A binder for this site has to solve a mixed chemical problem: covering exposed aromatic and aliphatic side chains on a largely helical surface while accommodating the charges of both signs that lie among them. The target is a catalase immune-responsive domain-containing protein from the fungal group leotiomyceta, possibly just one domain of it, and the binder is a nanobody. Every structure and outcome here is a computed prediction, and none comes from an experiment.

Target sequence: MSPQARENTCHNTAKYLNFVQFPEIQTDYLAQIYNISPDYAQGVFDRLREQKFTMEEIKAKAEDAHTWYREKKFLSSDDSN

Starting nanobody: QVQLQESGGGLVQPGGSLRLSCAASGDFSSIVIVGWYRQAPGHQRELVAVKLLDPLAGYTESVKGRFTISRDNARKMVYLQMNSLKPEDTAVYYCNAARDDDDDYSDSLIDYWGQGTQVTVSS

This is the structural model for those sequences.
């Protein structure tokens, strides 16, 4: 991913997570992003209006979220969004 | 503009399932966030599930693994599949959708709400 494309993606994702505002949801979402790309998760985290949690907490949830996401994807295999 | 109408609520026994639907009219393609909120009597409205621009979804901990949010752009629908329902899930459920505000001075979104559908899980 180009630096500009990474910047735009991180900016937009952070904007949407800031709108949501709830730390529990923000960490759940970021844990899933972390399992795709830790660099992307870090970029989004750095752009949040408030960091009410740490990247270590996100990483810990990512291990649990990886298990949850795998099980959920298996059960809901045709859901593209 | 976008208008939202929920359906699929009702009375269900604990352990049961319901699928909530949210029909959108208007410019659904401009919607970047879809979500479901719920409110029980005497409680504040809480976010249940949200789906951002990417295919991922976020859930409040109490419903994670039981509820699934999905979006069908062709039919202009948002869904909430609710499995393993508990009495604590009893609430009015509201569909929410948000679009990006094109105002250069705003880092905010414009959102729309449905009227709600009642879900009752009787013990």
């Amino acid at each position: 991913m180009s630096p500009q494309a990474r910047e735009n993606t991180c900016h937009n994702t952070a904007k949407y997570l800031n709108f949501v505002q709830f730390p529990e949801i923000q960490t759940d979402y970021l844990a899933q992003i972390y399992n795709i790309s830790p660099d992307y998760a870090q970029g989004v985290f750095d752009r949040l209006r408030e960091q009410k949690f740490t990247m270590e907490e996100i990483k810990a949830k990512a291990e649990d979220a990886h298990t949850w996401y795998r099980e959920k994807k298996f059960l809901s295999s045709d859901d593209s969004n | 503009q976008v208008q939202l109408q929920e359906s699929g609520g009702g009375l269900v026994q604990p352990g049961g399932s319901l699928r909530l639907s949210c029909a959108a009219s208007g410019d659904f393609s401009s919607i970047v966030i879809v979500g479901w909120y719920r409110q029980a009597p005497g409680h504040q409205r809480e976010l249940v599930a949200v789906k951002l621009l990417d295919p991922l979804a976020g859930y409040t901990e109490s419903v994670k693994g039981r509820f699934t949010i999905s979006r069908d752009n062709a039919r202009k629908m948002v869904y909430l599949q609710m499995n393993s329902l508990k009495p604590e899930d009893t609430a009015v459920y509201y569909c929410n959708a948000a679009r990006d505000d094109d105002d250069d001075y705003s880092d905010s979104l414009i959102d729309y709400w449905g009227q709600g559908t009642q879900v009752t899980v009787s013990s």

Numbering runs sequentially along each chain, without an antibody scheme. At the start, the binder's CDR1 and CDR3 loops rest on target Tyr16 and Phe19, while CDR2 runs along the helix bearing target Ile25, Asp28, Tyr29 and Gln32. Binder Asp100 and Lys64 form salt bridges with target Lys15 and Asp28, respectively. Each variant edits the binder and is compared with the incumbent, the best design so far.

## Variant 1: Tryptophans in CDR3

Asp100→Trp + Ser106→Trp brings a large predicted loss. In the incumbent, Asp100 pairs with target Lys15, which Ser106 only grazes. The variant has no reliable pose, so its contacts cannot be read. Trading a salt bridge for two bulky rings is a plausible cause, but the edits cannot be judged separately.

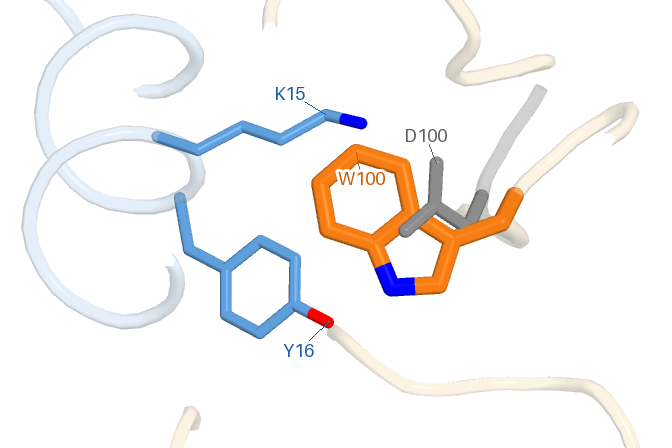
Asp100→Trp near target Lys15 and Tyr16, with the variant overlaid on the earlier pose; in close-ups, old side chains are gray, new ones orange and target residues blue. Here and below, any dashes link polar atoms that lie close in one sampled model; the text follows the consensus of the predictions, so the two can differ.

## Variant 2: Positions 33 and 111

Ile33→Val + Asp111→Trp is predicted to impair binding. In CDR1, the shorter valine keeps target Tyr16 but no longer reaches Phe19. In CDR3, tryptophan lies against that phenylalanine, as aspartate did. Binder Ala98 also loses Phe19 and Leu52 loses target Leu17, so thinner hydrophobic coverage may outweigh the contacts gained elsewhere.

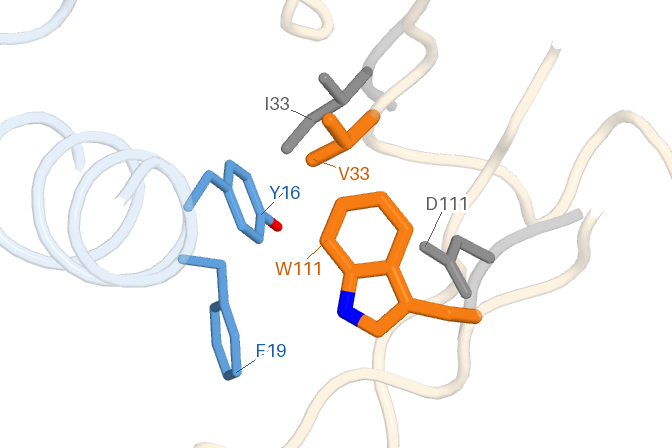
Ile33→Val + Asp111→Trp beside target Tyr16 and Phe19.

## Variant 3: Position 52

Leu52→Met leaves predicted binding about the same, and the incumbent stays. Either side chain at this CDR2 position contacts target Tyr16, Leu17 and Tyr29, and the backbone hydrogen bond to Tyr29 persists. Similar size and hydrophobicity probably make the two interchangeable here.

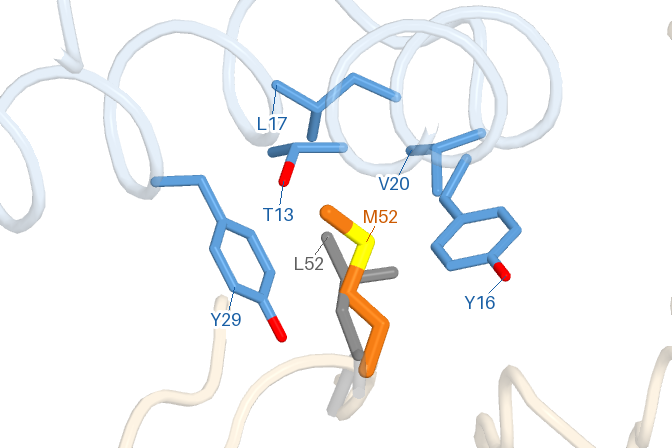
Leu52→Met among target Tyr16, Leu17, Val20 and Tyr29.

## Variant 4: Position 59

Tyr59→Trp gives a predicted loss. This CDR2 residue exchanges a backbone hydrogen bond to target Asp28 for packing against Tyr29, Gln32 and Ile36. The pose shifts, pulling binder Leu52 off target Tyr16 and Leu17 and breaking the backbone bond from binder Leu56 to Tyr29. The larger ring seems to find its contacts at its neighbours' expense.

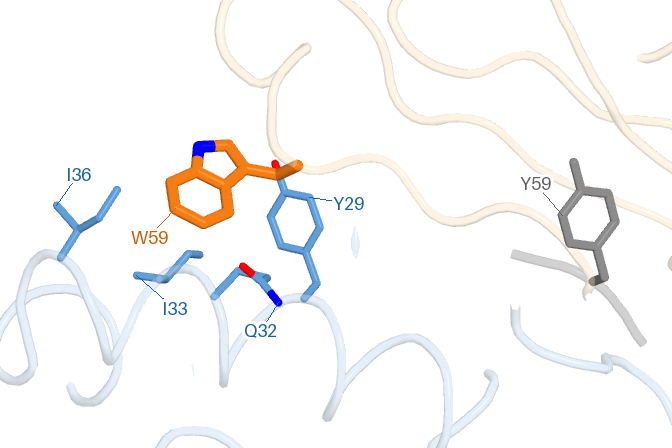
Tyr59→Trp near target Tyr29, Gln32 and Ile36, with the old binder overlaid on the new pose.

## Variant 5: Positions 56 and 58

Leu56→Glu + Gly58→Tyr is predicted to impair binding. In CDR2, Leu56 covers target Tyr29, Gln32 and Ile36, whereas glutamate only brushes Gln32 and lacks the backbone bond to Tyr29. Tyr58 adds packing on target Ile25, Asp28 and Tyr29, but the binder moves and its framework loses both hydrogen bonds to target Glu24. Either the new charge or the new bulk could be responsible.

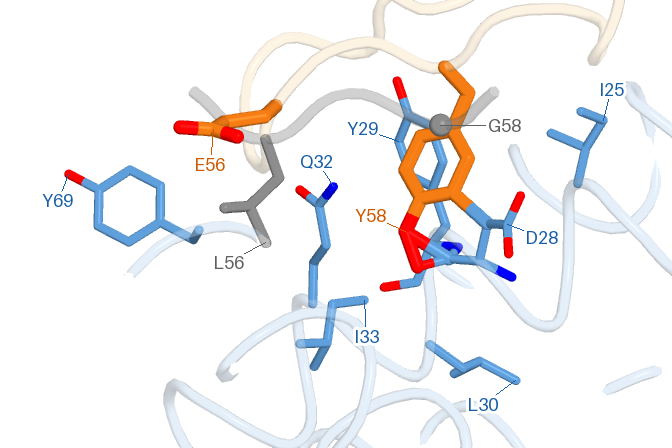
Leu56→Glu + Gly58→Tyr along target Ile25, Asp28, Tyr29 and Gln32.

## Variant 6: Position 111

With Asp111→Met, the result is a predicted loss. Both residues lie against target Phe19, so the contacts do not explain it. As tryptophan here also appears in a losing variant, a nearby aromatic ring is evidently not reason enough to make this position hydrophobic.

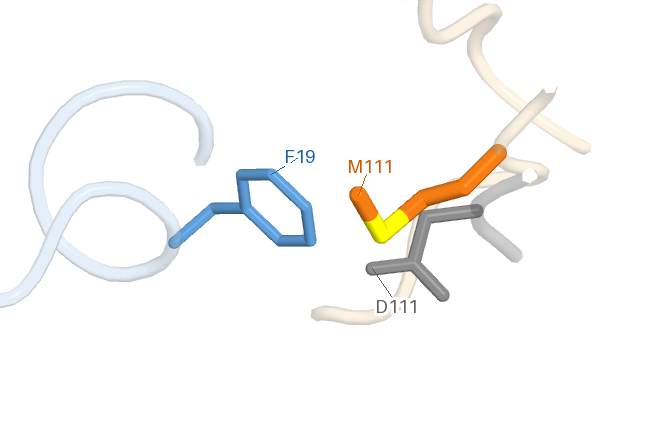
Asp111→Met beside target Phe19.

## Variant 7: Positions 59 and 109

Tyr59→Val + Leu109→Phe is predicted to impair binding. In the incumbent, the backbone of Tyr59 bonds to target Asp28, and Leu109 in CDR3 contacts Tyr16 and Phe19. No dependable pose emerges for the variant, leaving it unclear whether the smaller residue or the larger one is at fault.

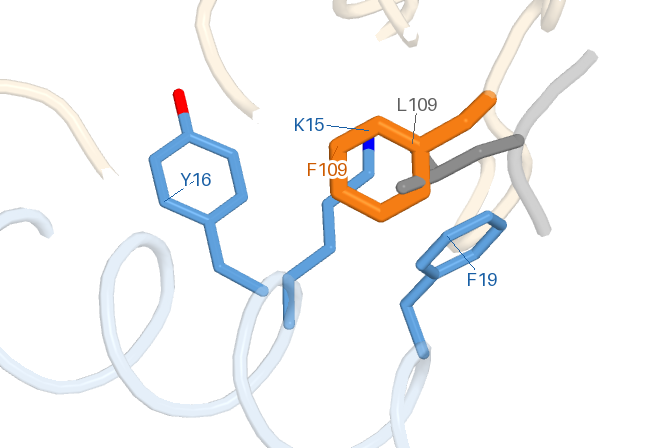
Leu109→Phe near target Lys15, Tyr16 and Phe19.

## Variant 8: Neighbours in CDR1

Val32→Ile + Ile33→Val makes no appreciable predicted difference and is not kept. Both positions still touch target Tyr16, although position 33 again lets go of Phe19. That contact appears dispensable in this pairing, which casts suspicion on the tryptophan in variant 2, unless the longer residue at 32 compensates here.

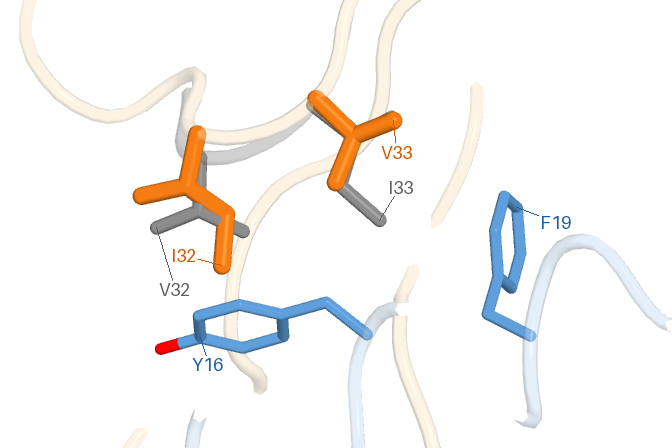
Val32→Ile + Ile33→Val beside target Tyr16 and Phe19.

## Variant 9: Positions 56 and 100

Leu56→Trp + Asp100→Glu is predicted to improve binding and becomes the incumbent. Where leucine covered target Tyr29, Gln32 and Ile36, tryptophan spans Ile25, Asp28, Tyr29 and Gln32 and hydrogen-bonds to the last. Glutamate, one carbon longer than aspartate, keeps the salt bridge to target Lys15 while also packing against and hydrogen-bonding to Tyr16.

The pose shifts: binder Asp54 gains a hydrogen bond to target Tyr29, replacing the backbone bonds from positions 52 and 56, and binder Leu52 leaves target Leu17. Both edits plausibly help by combining packing with polar bonds, but neither is tested alone.

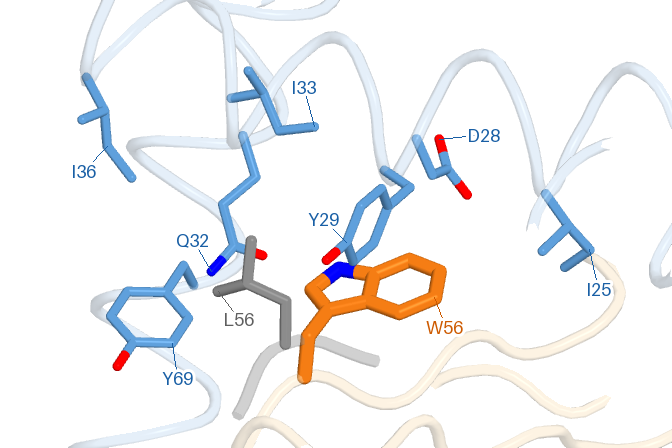
Leu56→Trp against target Ile25, Asp28, Tyr29 and Gln32.

## Variant 10: Positions 56 and 108

A predicted loss follows Trp56→Asn + Ser108→Thr. Asparagine restores a backbone bond to target Tyr29 but gives up Ile25, Asp28 and the hydrogen bond to Gln32. The pose shifts, and binder Asp54 loses its bond to Tyr29. In CDR3, Ser108 only grazes target Lys15 and threonine holds no steady contact, so removal of the broad ring is the likelier cause.

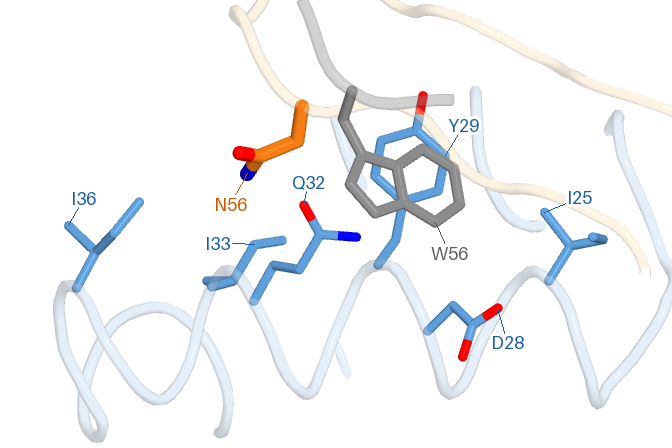
Trp56→Asn beside target Ile25, Asp28, Tyr29 and Gln32.

## Variant 11: Positions 50 and 109

Val50→Trp + Leu109→Tyr is predicted to impair binding severely. The incumbent's Val50, in CDR2, lightly touches target Val20 and Ile25, while its Leu109 fits against Lys15, Tyr16 and Phe19. Two larger rings may overcrowd the interface, though without a trustworthy pose this remains conjecture.

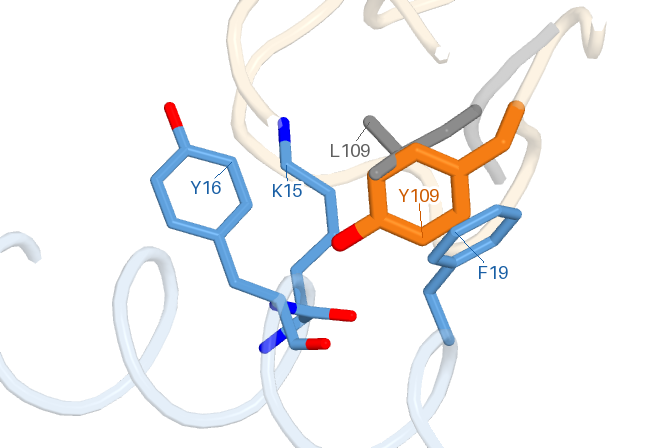
Leu109→Tyr near target Lys15, Tyr16 and Phe19, with the variant overlaid on the earlier pose.

## Variant 12: Positions 51 and 108

Lys51→Met + Ser108→Glu yields a predicted gain, and both edits are carried forward. Glutamate replaces a glancing contact with target Lys15 by a salt bridge to Arg49, a loop residue. Position 51 in CDR2 has no steady target contact before or after, although neighbouring Val50 now settles on target Ile25. The new charge pair is the most direct explanation, but methionine may contribute indirectly.

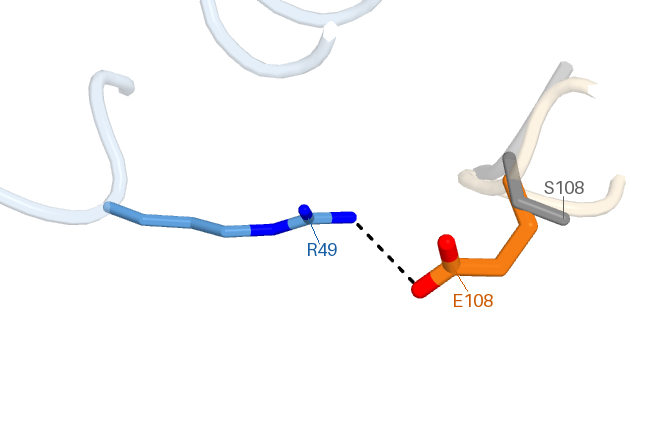
Ser108→Glu beside target Arg49.

## Variant 13: Positions 50 and 59

Val50→Asn + Tyr59→Ile produces a large predicted loss. In the incumbent, Val50 rests on target Ile25, and Tyr59 only skims Glu24, Ile25 and Asp28. The variant cannot be placed with confidence. An amide would suit the nonpolar isoleucine poorly, and Tyr59 may support the binder's own structure, but neither idea is tested separately.

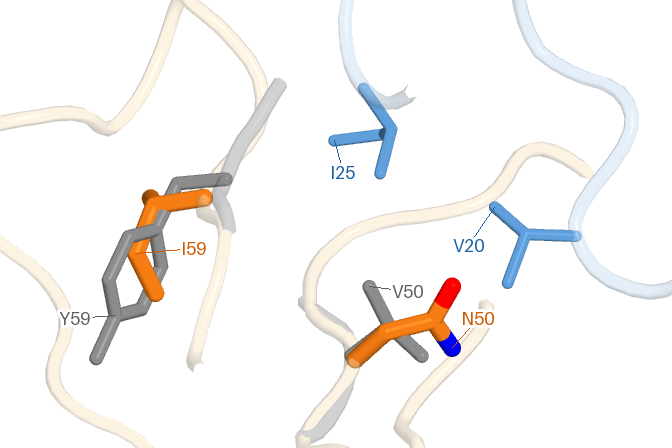
Val50→Asn + Tyr59→Ile near target Val20 and Ile25, with the variant overlaid on the earlier pose.

## Variant 14: Positions 96 and 106

Asn96→Tyr + Ser106→Ile, both in CDR3, is predicted to impair binding greatly. Position 96 remains marginal to target Phe19, and position 106 loses its faint touch on Lys15. Elsewhere, binder Leu52 regains contacts, but Trp56 loses target Ile25 and Asp28, and framework Tyr37 loses target Phe22. The damage may therefore be indirect, since the edited residues themselves contact so little.

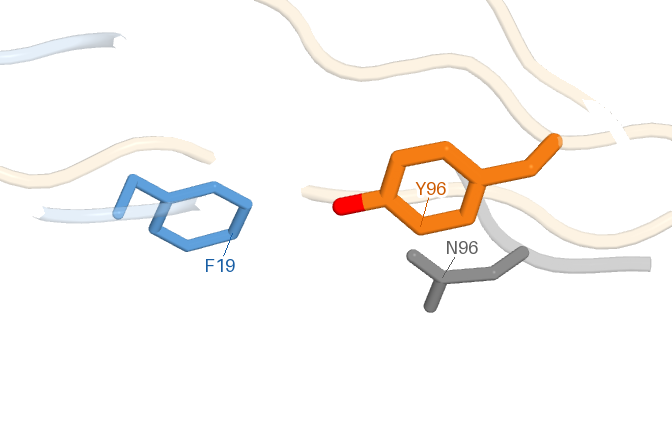
Asn96→Tyr near target Phe19.

## Variant 15: Position 53

Leu53→Pro is predicted to improve binding, making it the new incumbent. Leucine has no steady target contact, whereas proline packs against target Tyr16, although binder Val50 slips off Ile25. Proline rings often sit well on aromatic faces, and the restricted backbone may also steady CDR2. With only one edit, the predicted gain belongs to this position.

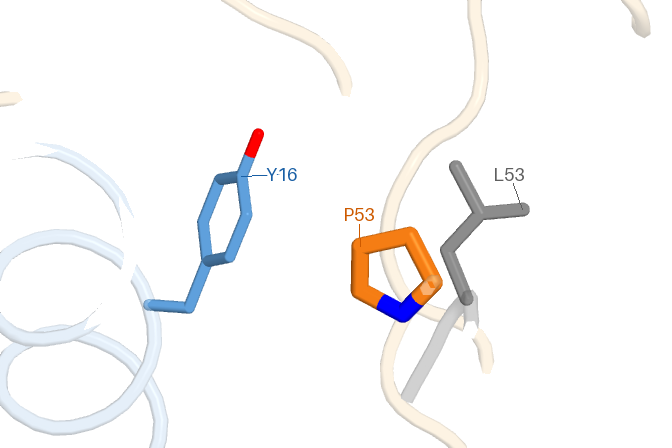
Leu53→Pro beside target Tyr16.

## Variant 16: Position 98

Ala98→Gly gives a predicted loss. Alanine's methyl group in CDR3 rests on target Phe19, which glycine scarcely reaches. Binder Val50 regains target Ile25, but that does not compensate. Even one well-placed carbon seems to matter, though glycine may also loosen the loop.

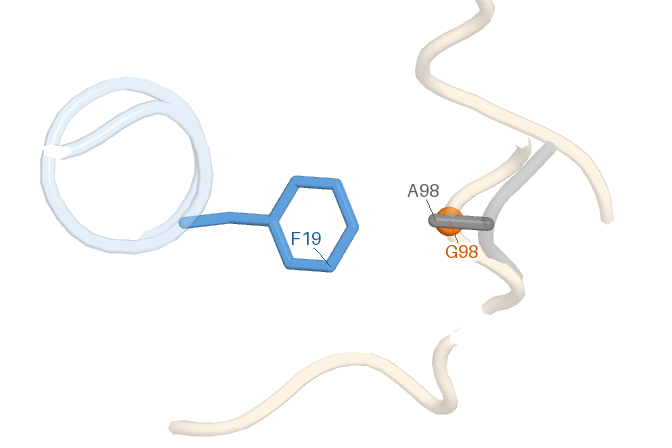
Ala98→Gly beside target Phe19.

## Variant 17: Tyrosines in CDR3

Glu108→Tyr + Leu109→Tyr is predicted to impair binding. Tyr108 lies against target Arg49 but cannot supply glutamate's salt bridge. Tyr109 touches the same target residues as leucine, Lys15, Tyr16 and Phe19, while binder Glu100 loses its hydrogen bond to Tyr16. The lost polar bonds probably outweigh the added packing, including binder Leu52's return to Tyr16.

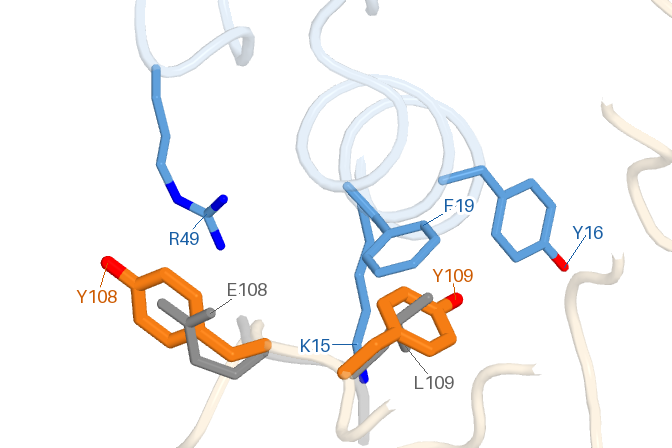
Glu108→Tyr + Leu109→Tyr among target Lys15, Tyr16, Phe19 and Arg49.

## Variant 18: Amides for acids

Asp54→Asn + Asp107→Asn results in a predicted loss. In CDR2, Asp54 packs against and hydrogen-bonds to target Tyr29, but asparagine hardly meets it. In CDR3, position 107 keeps its hydrogen bond to target His11. A carboxylate is the stronger acceptor, which points toward position 54, although removing negative charge near the target's basic residues could also matter.

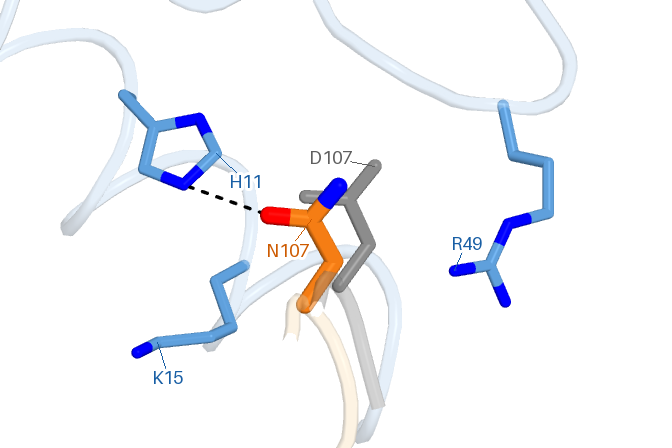
Asp107→Asn near target His11, Lys15 and Arg49.

## What the predictions favor

The best design overall is variant 15, carrying Lys51→Met + Leu53→Pro + Leu56→Trp + Asp100→Glu + Ser108→Glu. Its modelled interface is confident, and its predicted gain over the start is large.

Final nanobody: QVQLQESGGGLVQPGGSLRLSCAASGDFSSIVIVGWYRQAPGHQRELVAVMLPDPWAGYTESVKGRFTISRDNARKMVYLQMNSLKPEDTAVYYCNAAREDDDDYSDELIDYWGQGTQVTVSS

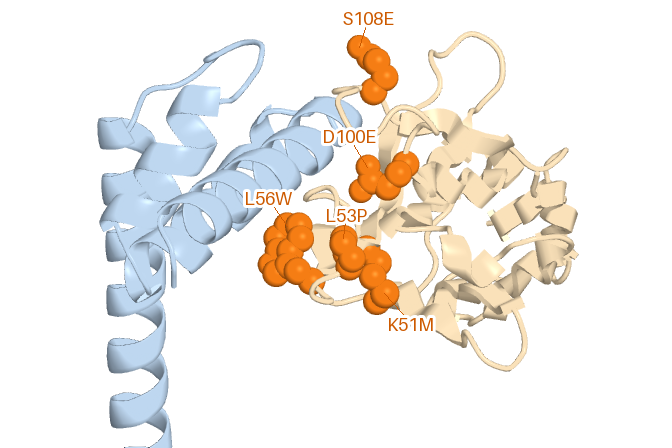
The final complex, with the target pale blue, the binder pale orange and side chains that differ from the start shown as orange spheres.

Around target Tyr16 and Phe19, the predictions favor compact nonpolar side chains: binder Val32, Ile33, Pro53, Ala98 and Leu109. Along the helix from target Ile25 to Gln32, they favor a broad ring that can hydrogen-bond, binder Trp56, with Asp54 as an acceptor for target Tyr29. Framework Tyr37 and Leu47 cover target Phe22.

The charged positions call for complementary partners: binder Glu100 for target Lys15, Glu108 for Arg49 and Lys64 for Asp28, with binder Asp107 hydrogen-bonding to target His11.

The predictions argue against glycine at binder position 98, large hydrophobic replacements for Asp111, tryptophan for Tyr59, and removing the acids that meet the target's polar groups. With less certainty, because the edits come in pairs, they also discourage aromatics at 109, bulk at 96 or 106, and replacing Val50. Extra size appears useful only where it adds contacts while keeping the surrounding interface well engaged.